Q: The target is a Roadblock/LAMTOR2 domain-containing protein from Nitrososphaerota: MVKTPADKWKDTVIKYRKQCQSILKISNSVRYAGVVNAYGRTLTGMVKPNLKPLLKSEQVKNEFFIISTLMSLRKETVSTVGKLEHVILQHQKVTIVILQKNNVTFYVSIDRKEKGLEKIIASIKKVI

The starting binder is a nanobody of 122 residues: DVQLVESGGGLVQPGGSLRLSCAASGRIPIINGMGWFRQAPGKEREFIGAIDWFLGTTYYALSEKGRFTISRDNSKNTLYLQMNSLRPEDTAVYYCAASRILSFYEDWYDYWGQGTLVTVSS

Modelled complex:
Amino acid sequence: MVKTPADKWKDTVIKYRKQCQSILKISNSVRYAGVVNAYGRTLTGMVKPNLKPLLKSEQVKNEFFIISTLMSLRKETVSTVGKLEHVILQHQKVTIVILQKNNVTFYVSIDRKEKGLEKIIASIKKVI
Amino acid sequence: DVQLVESGGGLVQPGGSLRLSCAASGRIPIINGMGWFRQAPGKEREFIGAIDWFLGTTYYALSEKGRFTISRDNSKNTLYLQMNSLRPEDTAVYYCAASRILSFYEDWYDYWGQGTLVTVSS
Repeated sequence: MVKTPADKWKDTVIKYRKQCQSILKISNSVRYAGVVNAYGRTLTGMVKPNLKPLLKSEQVKNEFFIISTLMSLRKETVSTVGKLEHVILQHQKVTIVILQKNNVTFYVSIDRKEKGLEKIIASIKKVI
Repeated sequence: DVQLVESGGGLVQPGGSLRLSCAASGRIPIINGMGWFRQAPGKEREFIGAIDWFLGTTYYALSEKGRFTISRDNSKNTLYLQMNSLRPEDTAVYYCAASRILSFYEDWYDYWGQGTLVTVSS
């Protein structure tokens, strides 16, 4: 049976949902995992169960728009400096890791007290 | 946009059961999570549970003691809340909500129904 465009889109979102769930399982320190398209729109995401988010949803959505613009600009310099591997935004309470794969952006929020950040980033790269 | 309409509320005796429905319409494919909330008079809105709309995995508030069950019917785009062993303190307006992400906090829900009243009394 030939899949319709809607069926293909559902399969893609399910794939991203499973990736987000896998990312949340990498460590108890992972607070949120989400996937954003090239225009900053959330395709899917998951907050760690029973954990109150630090930021309001509107604040995070505004951030996604700006991040998607940054990712677009980084594509313009790939021939000079190579592909962007990841971005780390370290705050006093949270570390945000941003990675791009297959024209979508993964946004992962991690507790600042996490001491194994490099291992977590490596694990995220293996999952996506 | 997504429109949500709850139904199935009403008067029920303590110890009774009730099933709430939430019919979803509009841009359904953008929804990744759906949840049930309730608000008793004079209290803040309270999370009951949520379902991952694509995968079917359910999540319940830590205070939930297994009396409520969330399910869905994708062919009808309908979310259900089965409530058993009802008590007078379950009296509240029950709300259905939908979101692009799976969350346990009302701040992350973009679309809300109008609510359906459940009264538990003798």

Where is the site?

A: It spans target strand residues Y32 to G34 and L43 to V47, nearby loops, and helical residues from W9 to Q21 and S57 to F64. Numbering runs sequentially along each chain, with no antibody scheme. All structures and binding outcomes here are computed predictions, not measurements.

Q: Does I to W at binder position 101 gain or lose affinity?

A: It gains predicted affinity. The starting nanobody has no reliable pose, whereas W101, in CDR3, lies against the target's Y32, A33, G34, T42, G45, M46 and F64. The glycines and alanine probably leave room for a broad ring. This variant becomes the parent sequence.

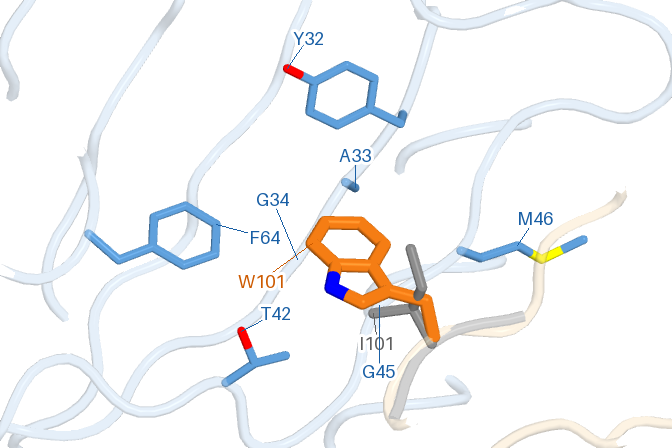
I to W at position 101, with the old side chain gray, the new one orange, and target residues including Y32, M46 and F64 blue. In every panel, a dashed line is a polar contact in that particular model; the discussion ignores those that don't recur across predictions.

Q: Before I order L to V at position 102, does it hurt binding?

A: No, it is predicted to help, and it is kept. Both residues touch the target's R17 and M46 and form backbone hydrogen bonds with its G45 and V47. Valine favors an extended backbone, which may steady this strand pairing.

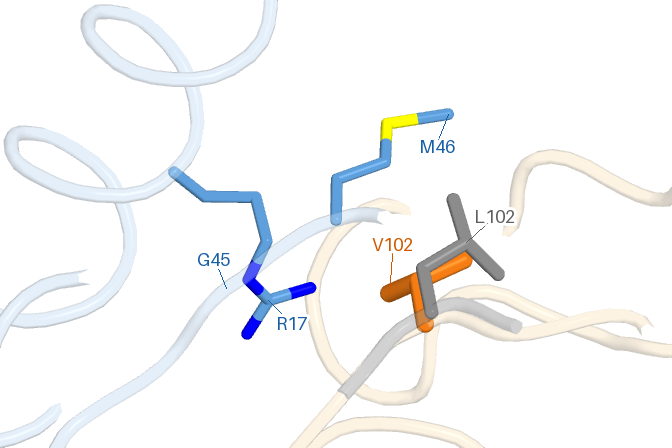
L to V at position 102, beside target R17, G45 and M46.

Q: Is N to L at position 32 a gain, a loss or neutral?

A: A large predicted loss. In CDR1, N32 hydrogen-bonds to the target's R17, T44 and L43 backbone; with leucine, the binder cannot be placed reliably. The spot seems to suit a compact polar group.

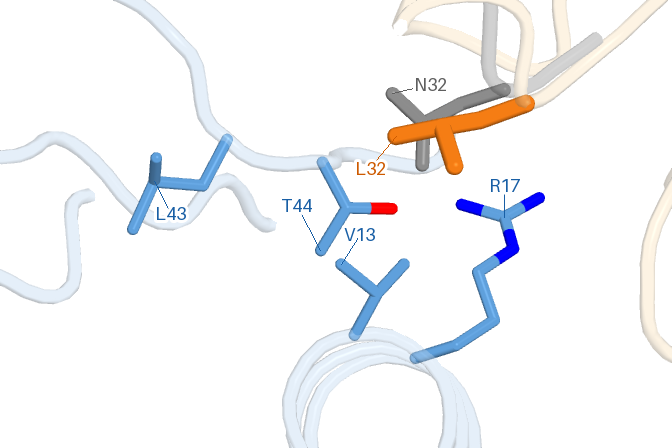
N to L at position 32, near target R17, L43 and T44.

Q: What happens to affinity with N to Y at position 32, V to M at 102 and Y to F at 105?

A: Predicted affinity falls sharply, and no dependable pose remains. Phenylalanine lacks the hydroxyl that probably links binder Y105 to the target backbone at L51 and K52, and the other substitutions add bulk. None can be blamed individually.

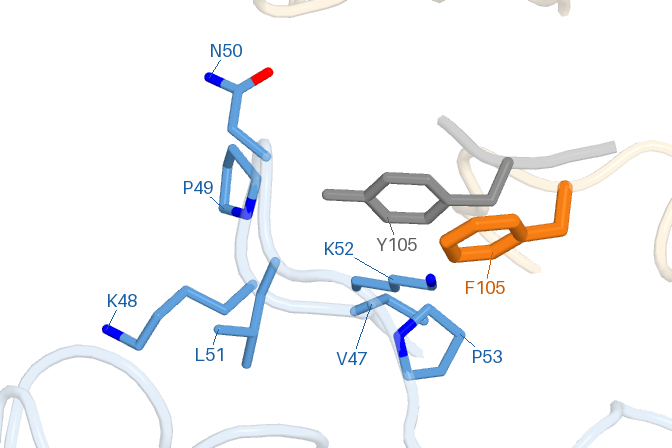
Y to F at position 105, along target V47 to P53.

Q: Would F to Y at position 54 harm binding?

A: No, modelled binding improves, and Y54 joins the parent sequence. Either ring at this CDR2 position rests on the target's K10, V13 and I14, so those contacts don't explain it. New contacts from binder L55 to target R17 and Q21, and from binder Y59 to Q21, may contribute, though binder N32 loses its hydrogen bonds to R17.

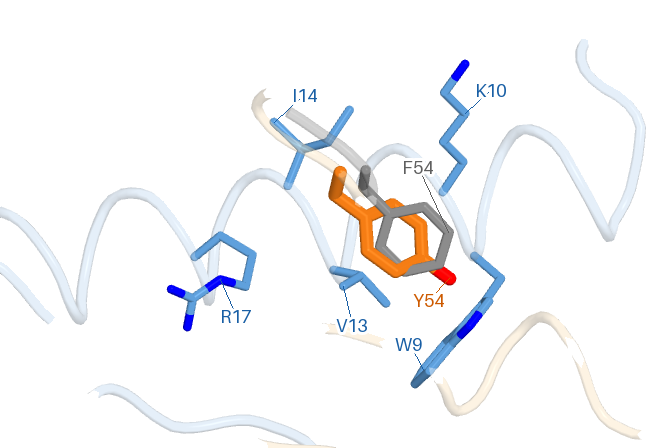
F to Y at position 54, with target K10, V13 and I14.

Q: How would you label D to F at position 52?

A: A heavy predicted loss. D52 in CDR2 forms a salt bridge with the target's R17. Phenylalanine is bulky and uncharged, which may be why no convincing pose emerges.

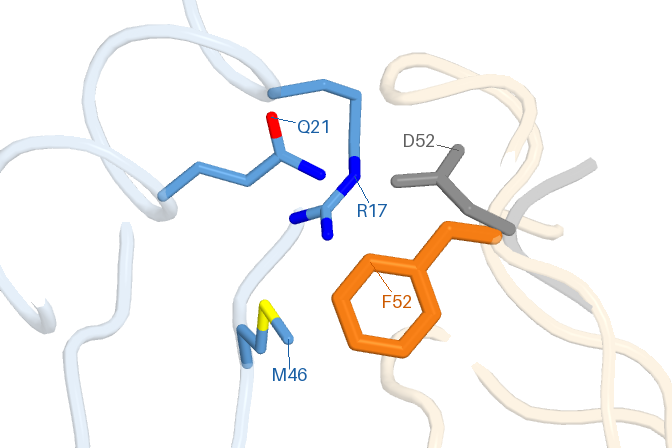
D to F at position 52, laid onto the parent's pose near target R17, Q21 and M46.

Q: Does S to A at position 103 raise or lower affinity?

A: Neither, by prediction. Alanine only grazes the target's V47, where serine sits more closely, and contacts elsewhere come and go. The hydroxyl appears dispensable, but the parent sequence is unchanged.

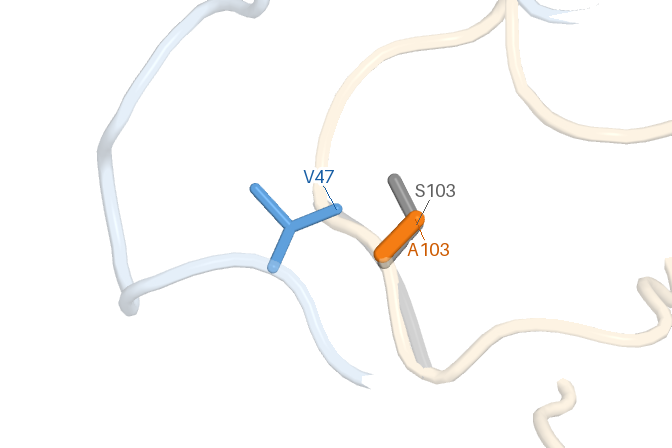
S to A at position 103, next to target V47.

Q: Does D to N at position 107 hurt?

A: Yes, predicted binding suffers badly. The backbone of D107, in CDR3, hydrogen-bonds to the target's S57, while asparagine merely brushes K56 and S57. A negative charge near that lysine may help position the loop, although no salt bridge is modelled.

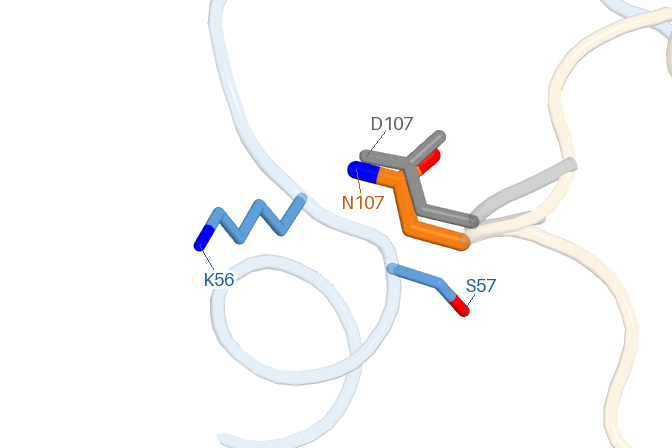
D to N at position 107, beside target K56 and S57.

Q: Gain, loss or neutral for N to S at position 32, S to A at 103 and Y to S at 105?

A: A predicted gain, and all three carry forward. Binder S32 keeps only the hydrogen bond to target T44, and A103 rests on target V47. S105 just reaches target P53, giving up tyrosine's extensive loop contacts. The contacts don't explain the improvement, and no single substitution earns the credit.

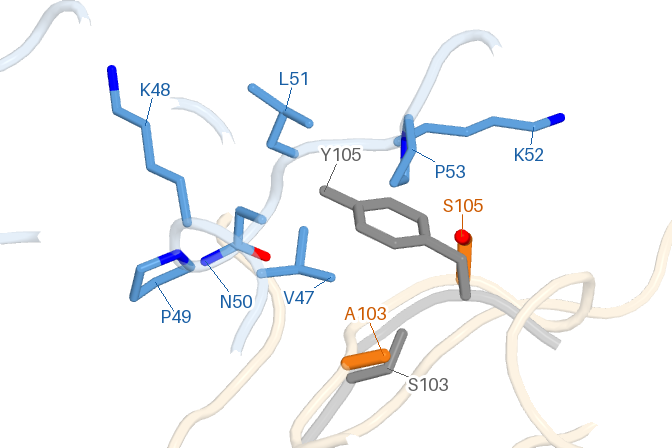
Y to S at position 105 and S to A at 103, along target V47 to P53.

Q: Is affinity gained or lost with D to P at position 52?

A: Much is lost in the prediction, along with any reliable pose. Proline may distort CDR2, but like phenylalanine it also removes the salt bridge to target R17, suggesting that the charge matters.

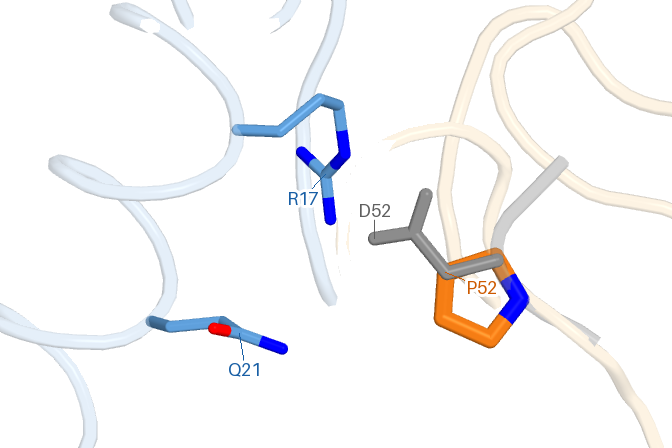
D to P at position 52, laid onto the parent's pose near target R17 and Q21.

Q: Would binding suffer with F to E at position 104, S to K at 105 and W to V at 108?

A: Yes, severely, in the model. The parent's F104 covers target V47, K48 and P49, and its W108 covers V47, S57 and V60. In the variant the pose shifts, with E104 meeting target P49 and N50, K105 meeting K52, and V108 meeting P53. Losing both rings around V47 is a plausible cause, though the substitutions aren't separated.

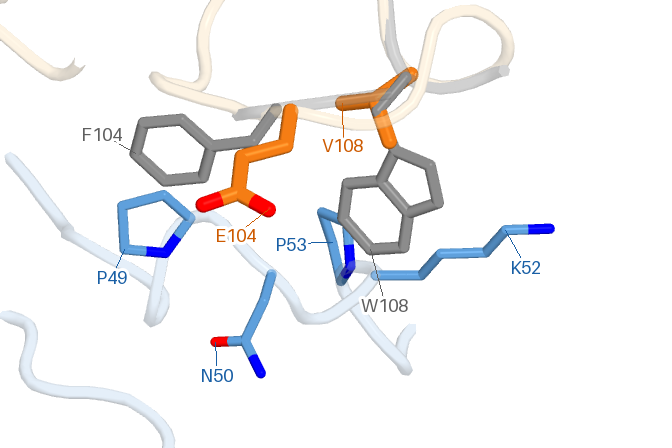
F to E at position 104 and W to V at 108, with the old binder laid onto the new pose near target P49, N50, K52 and P53.

Q: Which label fits R to E at position 100?

A: Neutral, as predicted, so R100 stays. Glutamate removes a like-charge pairing with the target's R41 and still touches its T42, but loses the hydrogen bond to that residue's backbone. The effects may cancel.

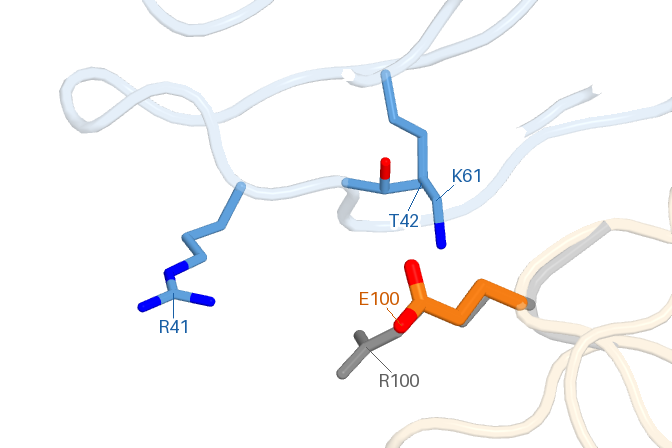
R to E at position 100, with target R41, T42 and K61.

Q: Does affinity rise or fall with S to Y at position 32, R to W at 100 and D to Q at 110?

A: Computed affinity falls steeply. The new tyrosine contacts target V13, L43 and T44, but the tryptophan only skims the surface, and Q110 trades a salt bridge with target K61 for a hydrogen bond to S57. Binder P29, Y54 and L55 also lose helix contacts. Crowding or the lost charge could be responsible.

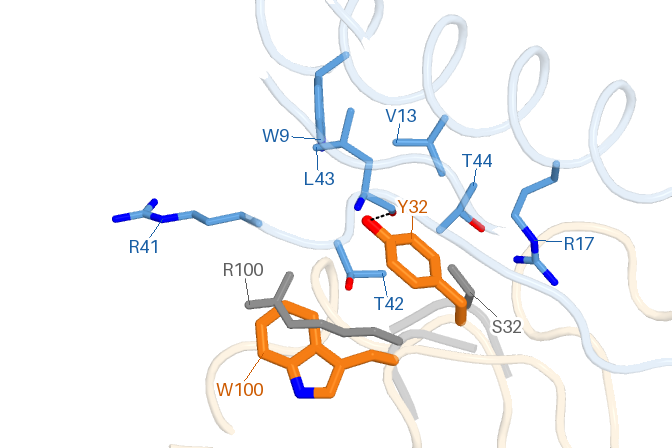
R to W at position 100 and S to Y at 32, near target V13 and R41 to T44.

Q: Is W to V at position 101 harmful?

A: Yes, predicted binding weakens. Of the broad target patch under tryptophan, valine reaches only G45. It is hydrophobic but apparently too small, as the starting isoleucine may be.

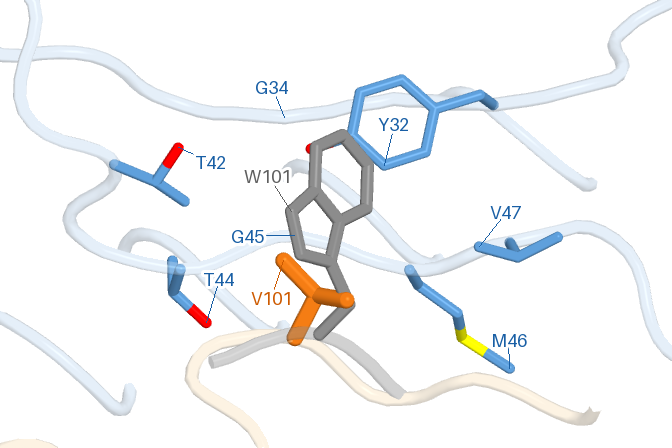
W to V at position 101, among target Y32, G34, G45 and M46.

Q: And W to Y at position 108: gain, loss or neutral?

A: A large predicted loss. Tyrosine keeps contact with the target's V47 and picks up P53, but leaves S57 and V60. Tryptophan's larger ring system seems necessary to span strand and helix.

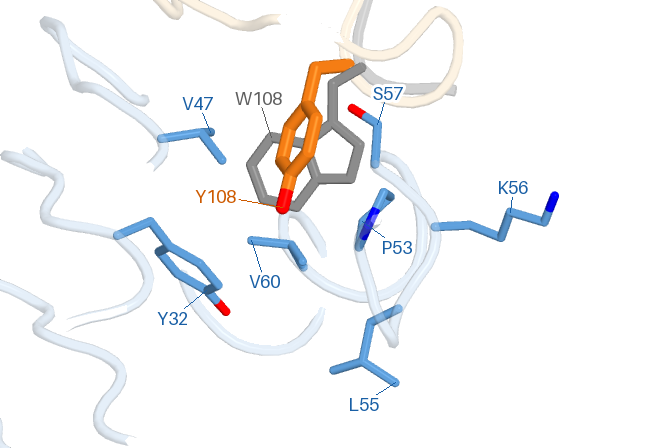
W to Y at position 108, with target V47, P53, S57 and V60.

Q: Which design is best overall?

A: The one carrying S32, Y54, W101, V102, A103 and S105, which has a confidently modelled interface and is predicted to bind far better than the start: DVQLVESGGGLVQPGGSLRLSCAASGRIPIISGMGWFRQAPGKEREFIGAIDWYLGTTYYALSEKGRFTISRDNSKNTLYLQMNSLRPEDTAVYYCAASRWVAFSEDWYDYWGQGTLVTVSS

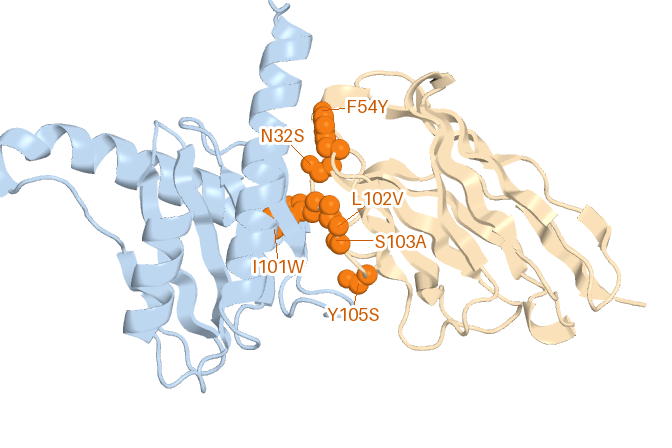
The whole final complex, with the target pale blue, the binder pale orange and side chains that differ from the start as orange spheres.

Q: What does this target want from a binder?

A: The predictions favor a CDR3 that pairs with the target's strand through valine at 102, with tryptophan at 101 over the patch around target G34 and G45, and tryptophan at 108 bridging target V47 and V60. They favor aspartate at 52 against target R17, aspartate at 107 near target K56, and tyrosine at 54 on the helix. Binder F104 and D110 look worth keeping, though that evidence comes from combined substitutions.

Position 32 appears to prefer a small polar residue, while 100, 103 and, in combination, 105 tolerate some change. The predictions argue against bulk at 32, shrinking either tryptophan, and removing the negative charge at 52 or 107.